Engineer: The starting design is an antibody Fv against the catalytic subunit of bacterial molybdopterin synthase.

Target: MKVTADPVPYFAQLVKTAIDISEHTAWLASPDCGAVLVFCGNVRQSNRDRIVTRIDYQAYESMALSQLTAVVQSLVTEGATRALAVHRLGMLEVGETSVLLGISLPHRKDGFQLLERGMEQIKKLVPIWKHEHYRDGNPAWVEGS

Starting design: VH: QVQLQESGPGLVAPSQSLSITCTVSGFSLTRSKVNWVRQPPGKGLEWLGMINSGGGTEYNSALKSRLSISKDNSKSQVFLKMNSLHTDDTARYYCARTSPFGMDYWGQGTTLTVSS VL: DIVLTQSPASLSASVGETVTITCRASGNVGGNLAWYQQKQGKSPQLLVYSASRLADGVPSRFSGSGSGTQYSLKINSLQPEDFGSYYCQHKYDPPHTFGGGTKLEIK

Predicted structure:
């Protein structure tokens, strides 16, 4: 007798390639969901009054993945139909997406607050650091994503 | 239903170029990645490269100088081009859709034989 | 490039046995490891993604585990239809290489 597993309604990933936002929004969508909400964290040119040229994101990979997974699992427990989080590691140029957090829900009700809380949890709990490179001056390590 | 089908020339002489077309249906190339993988006779799988929803590409580093992947979203086609063929390029060539879960749908593959 | 080393390269087992195939990565792959099954004359099929999650329709006798550089695929209570080749693949730092494969033969 074959037994098949049910699909898990959440996932997290660490990637070394560009985050494919269209692919992920397609996964979040379902016939039962009228709302898809995503947050894209992008590398900005300006940070702490310096001009950033690129950022090297590093992580304790197994712990970071575990914590990202816990965050998206909690979003499903709290009402999302599906949830995902993807963080890119390695060297990113200005304008590139470093983190994608997404949820889908039947209706948009409190989805915005849920997404905001998810992103705050990622920033607080997930051990990812960034090594900012500036147009002028030496690189610096900064906590967080 | 999701389907991918490869079509290519079958037999090609050494030093010539290969062009294989992957025709897809049941999903949009603007929302999914496609990977190319080959398998020489009796041997394992070799990743060749991928093209993402936005058209960005990544390639096998050993083959990068000879490979090009492109697509036409409106025709639902992905193209693999390989220059300067060797007999070692003889293999079955697959295209596969990638979801966040991995390569979840594969074509049947098309065989390329490189022989004089 | 991250190299994936599978072991064993081949193995024979009887129906009902439990087998384990390993995949060692030359660098951390961040849990971005998949397993594929390829039956003779067929295209590969996704079995496991994200190291430990079963793809849709895959029997629960399959399980994946591991983190960092060490990963395993376990098949409990081997069935005749499990005969074939198994490949790991990482999808972390490009190129997204495959392991060398493990050929599973039924005694």
């Amino acid at each position: 007798m074959k037994v098949t597993a049910d699909p898990v309604p959440y996932f997290a990933q660490l990637v070394k390639t560009a985050i494919d936002i269209s692919e992920h929004t397609a996964w979040l969508a379902s016939p039962d969901c009228g709302a898809v909400l995503v947050f894209c964290g992008n590398v900005r040119q300006s940070n702490r009054d310096r001009i950033v040229t690129r950022i090297d994101y590093q992580a304790y990979e197994s712990m970071a993945l575990s914590q990202l997974t816990a965050v998206v699992q909690s979003l499903v427990t709290e009402g999302a139909t599906r949830a995902l989080a993807v963080h890119r590691l390695g060297m990113l140029e200005v304008g590139e997406t470093s983190v994608l957090l997404g949820i889908s829900l039947p209706h948009r009700k409190d989805g915005f607050q849920l997404l905001e809380r998810g992103m705050e949890q990622i920033k607080k709990l997930v051990p990812i650091w960034k090594h900012e490179h500036y147009r002028d001056g030496n690189p610096a390590w900064v906590e967080g994503s | 239903q999701v389907q991918l089908q490869e079509s290519g020339p079958g037999l090609v002489a050494p030093s010539q170029s290969l062009s294989i077309t992957c025709t897809v249906s049941g999903f949009s190339l603007t929302r999914s990645k496609v990977n190319w993988v080959r398998q020489p006779p009796g041997k394992g799988l070799e990743w060749l490269g991928m093209i993402n929803s936005g058209g960005g590409t990544e390639y096998n580093s050993a083959l990068k100088s000879r490979l090009s992947i492109s697509k036409d979203n409106s025709k639902s086609q992905v193209f693999l081009k390989m220059n300067s063929l060797h007999t070692d390029d003889t293999a079955r060539y697959y295209c596969a859709r990638t979801s966040p879960f991995g390569m979840d749908y594969w074509g049947q593959g098309t065989t390329l034989t490189v022989s004089s | 490039d991250i190299v994936l080393t599978q072991s064993p390269a081949s193995l024979s087992a009887s129906v009902g046995e439990t087998v384990t195939i390993t995949c060692r990565a030359s660098g951390n792959v961040g849990g971005n490891l998949a397993w594929y099954q390829q039956k003779q004359g067929k295209s590969p099929q996704l079995l496991v993604y994200s190291a430990s999650r079963l793809a849709d329709g895959v029997p629960s006798r399959f399980s994946g585990s591991g983190s960092g550089t060490q990963y395993s695929l376990k098949i409990n209570s081997l069935q005749p239809e499990d005969f074939g080749s198994y490949y790991c693949q990482h999808k972390y730092d490009p190129p997204h290489t495959f392991g060398g494969g493990t050929k599973l033969e039924i005694k």

How does it sit?

Analyst: Every structure and outcome here is computed, not measured. H: and L: mark the binder's heavy and light chains, numbered sequentially, and unprefixed residues are the target's.

The heavy chain covers a helix and the loop before it. H:K33 forms a salt bridge with E23, H:S53 hydrogen-bonds to D20, and H:P100 and H:F101 lie against F11, with H:F101 also reaching W27. The light chain follows the target's N-terminal stretch, from L:S60 at V3 to L:Y92 along L14, V15 and K16, where L:D93 makes a salt bridge.

Engineer: What does L:N32T do?

Analyst: It comes out far behind the start in the prediction, with no reliable placement on the target. The CDR-L1 asparagine hydrogen-bonds to the backbone of L14, and the shorter, branched threonine probably cannot reach it.

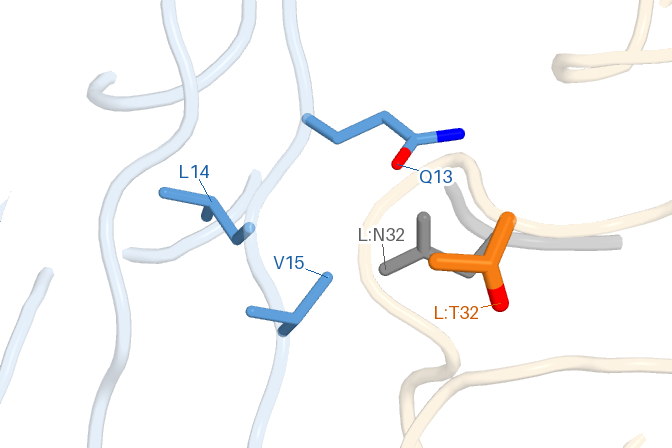
L:N32T near Q13, L14 and V15, with the old side chain gray, the new one orange and target residues blue. Only one of the repeated predictions is pictured each time, with dashes for its possible hydrogen bonds; the text follows the consensus of the predictions, so the two can differ.

Engineer: And H:R31L, in CDR-H1?

Analyst: The prediction puts it about level with the start. Leucine rests against A26 as arginine does, so this contact seems to need no charge. A hydrogen bond from L:N28 to E61 also appears, but the change is not kept.

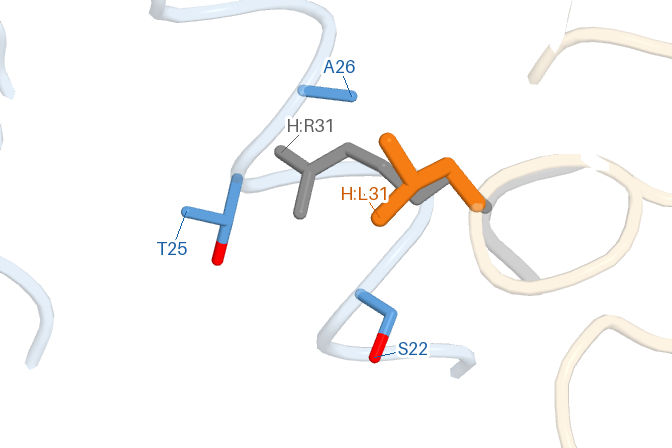
H:R31L beside S22, T25 and A26.

Engineer: What about H:N52L, in CDR-H2?

Analyst: That candidate falls far behind, and its binding mode is uncertain. The asparagine only grazes D20, so direct contact explains little. A hydrophobic side chain may suit this charged neighborhood poorly, or the asparagine may support the loop.

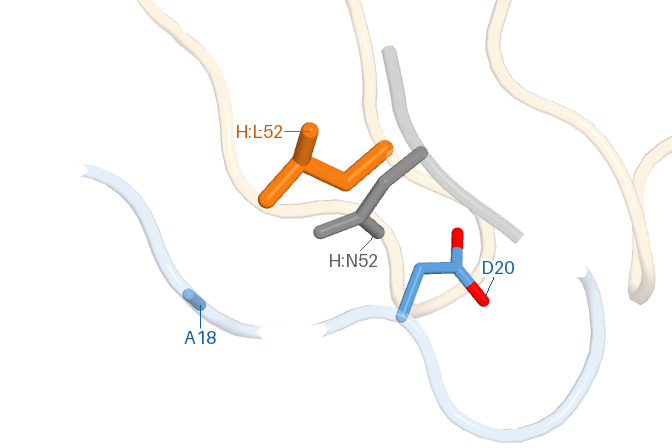
H:N52L with A18 and D20.

Engineer: Suppose we combine H:T30I/H:N52H/L:R53Q/L:D93E.

Analyst: Together they come out far behind, with no dependable pose. H:T30 and H:N52 only brush the target, but L:R53 lies across V8, Y10 and F11 and bonds to the Y10 backbone, while L:D93 pairs with K16. No single change can be blamed.

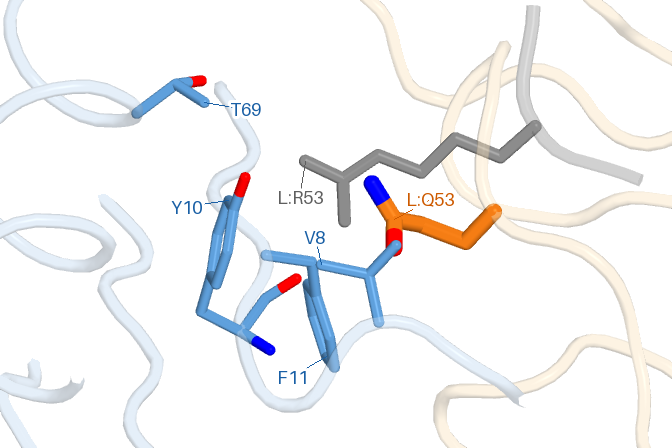
L:R53Q with V8, Y10, F11 and T69.

Engineer: How does L:G30K fare?

Analyst: It trails the start by a wide margin, and the prediction cannot settle on a complex. This CDR-L1 glycine has only glancing contact with L65. Lysine might pair with nearby E61, but perhaps there is no room for so long a side chain.

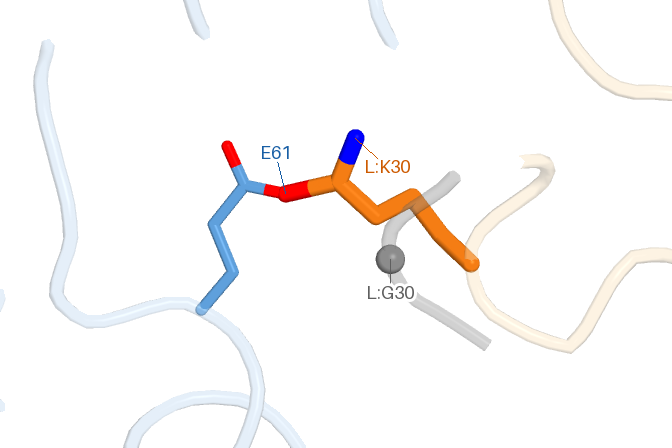
L:G30K near E61.

Engineer: And L:L54F, in CDR-L2?

Analyst: It is roughly a tie. Either side chain leans on A5, and a small alanine presumably offers the larger ring little extra surface. Leucine stays.

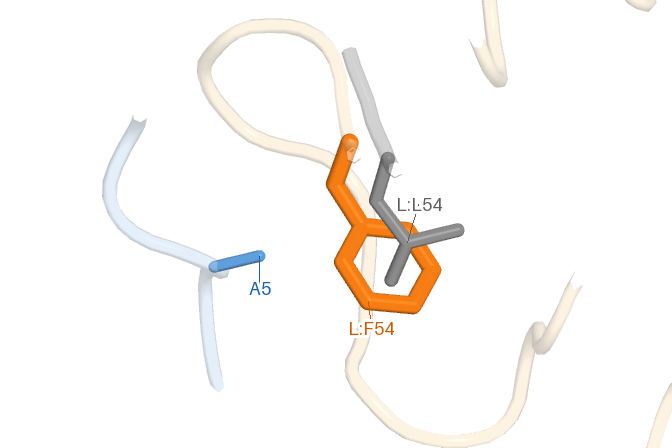
L:L54F next to A5.

Engineer: What happens with H:T30I alone?

Analyst: It comes out behind. Both side chains skim S22, while elsewhere H:M50 loses contact with T17. Removing the hydroxyl may unsettle CDR-H1, though the local contacts do not explain the drop.

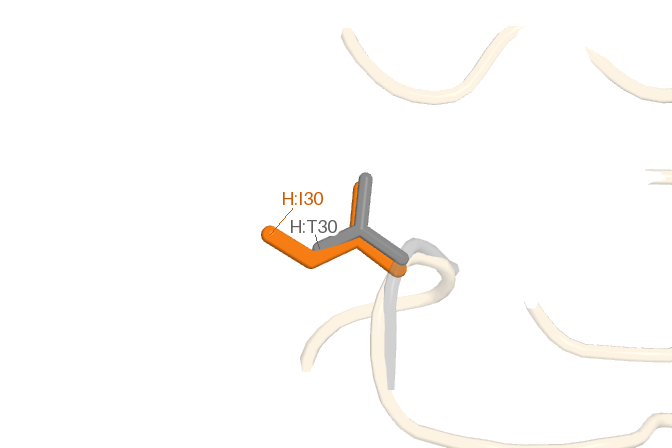
H:T30I, with no target residue close enough to be drawn.

Engineer: What about H:T98R, in CDR-H3?

Analyst: The prediction places it far behind and finds no trustworthy pose. The threonine lies at the fringe of E23. Arginine would complement that charge, but H:K33 already does, and a bulky residue at the loop's base may crowd the site.

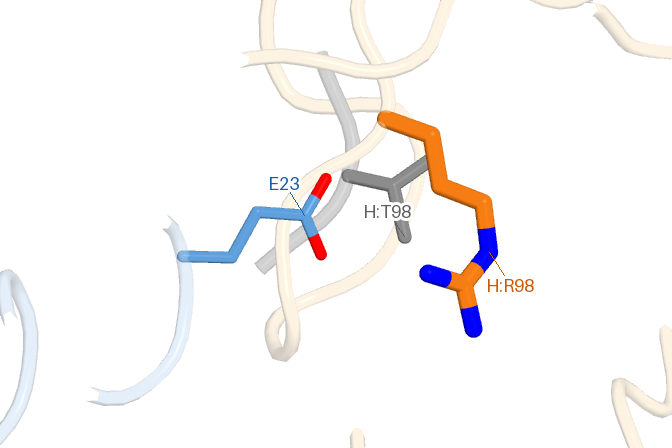
H:T98R near E23.

Engineer: And L:P94R, in CDR-L3?

Analyst: This one about matches the start. Proline rests on T17, which arginine hardly reaches. L:Y92 gains a backbone hydrogen bond with K16, but the L:D93 salt bridge and the H:M50 contact with T17 disappear. These may offset one another, and proline stays.

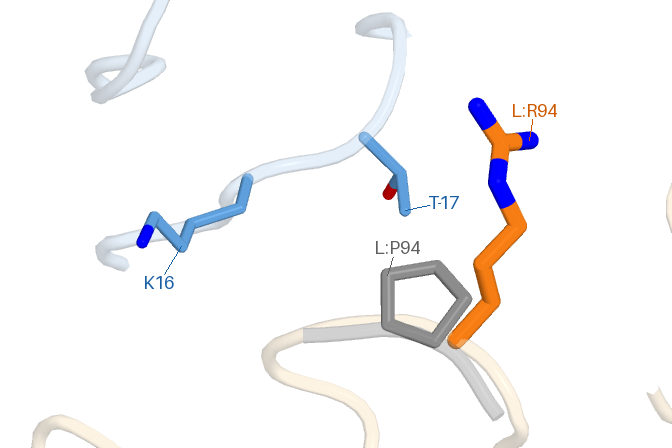
L:P94R with K16 and T17.

Engineer: How about H:T98S/H:S99Y/H:F101L/L:R53H?

Analyst: The set lands far behind, without a credible placement. H:T98 and H:S99 only skirt E23, whereas H:F101 and L:R53 both contact F11. Tyrosine could crowd CDR-H3, or the F11 patch could be disturbed, but this candidate cannot separate the causes.

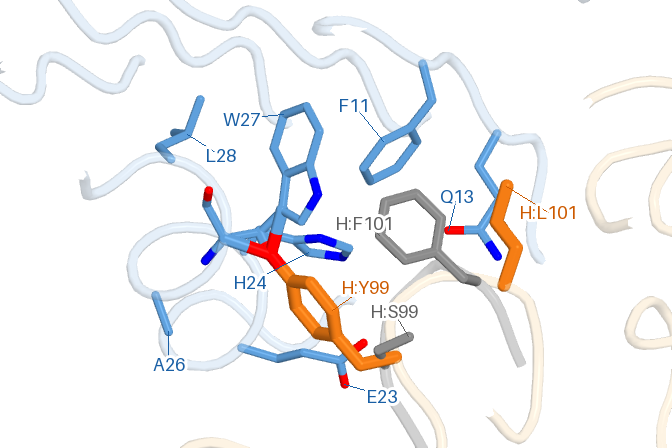
H:S99Y and H:F101L among target residues including F11, E23, H24 and W27.

Engineer: And H:N52Q/H:F101L/L:Y92L/L:D93T?

Analyst: Far behind as well, with the pose unresolved. It removes the tyrosine spanning L14, V15, K16 and E61, and the charge that pairs with K16. It also alters the residues facing D20 and F11, so the cause remains open.

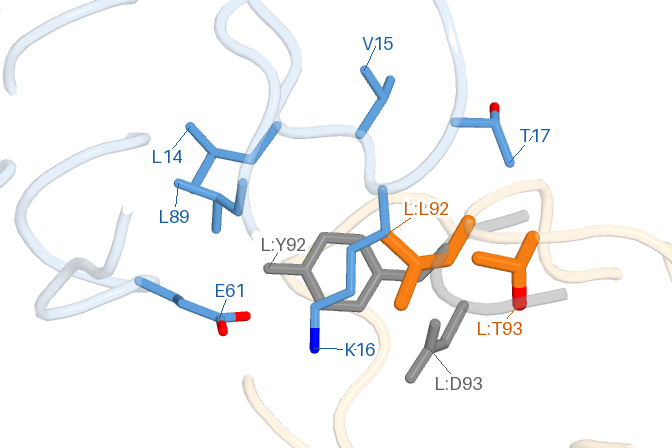
L:Y92L and L:D93T with L14, V15, K16, T17, E61 and L89.

Engineer: What does H:F101I do?

Analyst: It finishes about even with the start. Isoleucine keeps F11 but loses W27. Elsewhere, L:N28 bonds to E61, while H:K33 loses contact with D20 and H:M50 with T17. An aromatic ring seems dispensable here, though the start remains the best design so far.

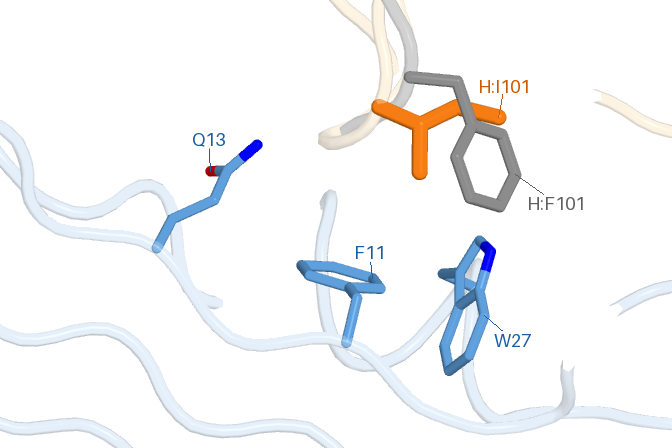
H:F101I with F11, Q13 and W27.

Engineer: What about H:S53T/H:T98S/H:F101L/L:G30S?

Analyst: This comes out ahead in the prediction and becomes the best design so far. H:T53 keeps serine's hydrogen bonds to D20 and adds close contact with D20 and S22, plausibly through its extra methyl group. L:S30 offers E61 a hydrogen bond that glycine's lack of a side chain rules out. H:L101 still covers F11 and W27, and H:S98 stays marginal to E23.

Elsewhere, H:T30 bonds through its backbone to S22 and L:N28 bonds to E61, while H:M50 and H:E58 leave T17. The credit belongs to the set, and all its changes carry forward.

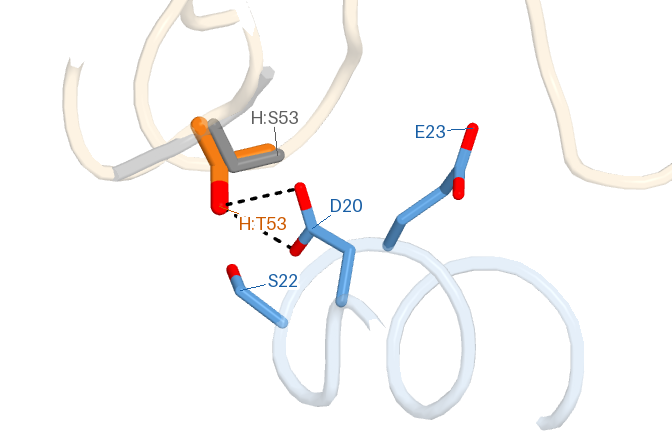
H:S53T with D20, S22 and E23.

Engineer: On that design, what does L:R53Y do?

Analyst: It moves ahead of the best design so far and is kept. Here the arginine touches V8 and Y10 and bonds to the Y10 backbone, while tyrosine retains only V8. L:R61 also comes near the like-charged K2. The contacts do not explain the gain, though a neutral ring may suit this hydrophobic patch better than a charge.

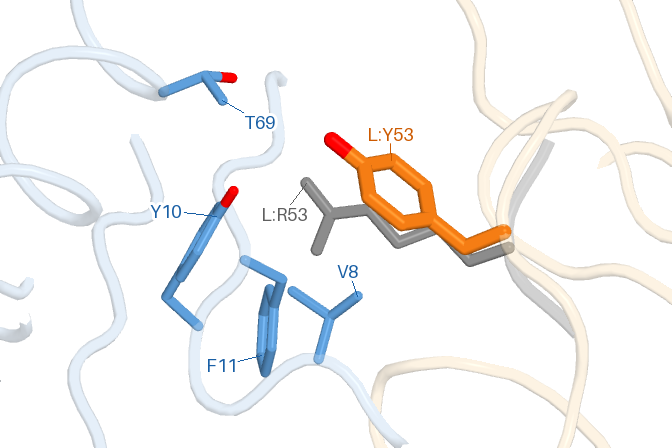
L:R53Y with V8, Y10, F11 and T69.

Engineer: And adding L:H96L, in CDR-L3?

Analyst: The prediction puts it ahead of the design with L:R53Y, and it is kept. Neither histidine nor leucine has a lasting target contact, so the effect is probably indirect, perhaps through the seating of the loop. L:Y92 gains a backbone hydrogen bond with K16 and the unfavorable approach of L:R61 to K2 disappears, although L:D93 loses its salt bridge.

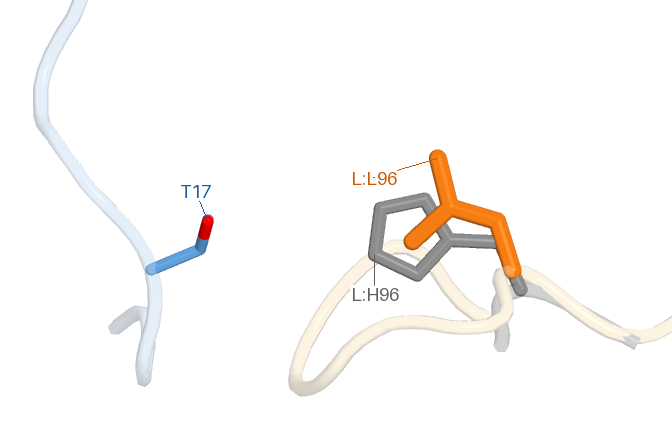
L:H96L near T17.

Engineer: Which design is best overall?

Analyst: The one carrying H:S53T/H:T98S/H:F101L/L:G30S/L:R53Y/L:H96L. It comes out far ahead of the start, with a confidently predicted interface.

Final design: VH: QVQLQESGPGLVAPSQSLSITCTVSGFSLTRSKVNWVRQPPGKGLEWLGMINTGGGTEYNSALKSRLSISKDNSKSQVFLKMNSLHTDDTARYYCARSSPLGMDYWGQGTTLTVSS VL: DIVLTQSPASLSASVGETVTITCRASGNVSGNLAWYQQKQGKSPQLLVYSASYLADGVPSRFSGSGSGTQYSLKINSLQPEDFGSYYCQHKYDPPLTFGGGTKLEIK

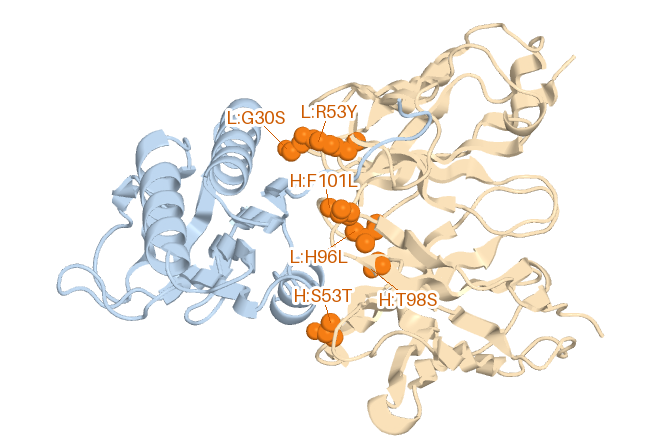
The final complex, with the target pale blue, the binder pale orange and side chains that differ from the start as orange spheres.

Engineer: So what does this target want from a binder?

Analyst: The predictions favor polar partners for its acidic residues: H:K33 at E23, H:T53 at D20, and L:N28, L:S30 and L:Y92 at E61. They favor nonpolar cover for F11 from H:P100 and a hydrophobic residue at H:101, which need not be aromatic, with tyrosine at L:53 against V8. Hydrogen bonds to the target's backbone run along the site, from L:S60 to V3, L:N32 to L14 and L:Y92 to K16.

H:31, L:54 and L:94 tolerate the replacements tried, and the K16 salt bridge appears optional. Leucine is favored at L:96, despite making no steady contact.

The predictions disfavor threonine at L:32, hydrophobic replacements at H:30 and H:52, and long, positively charged side chains at L:30 and H:98, even with a target glutamate nearby. A position that scarcely meets the target is not necessarily free to change.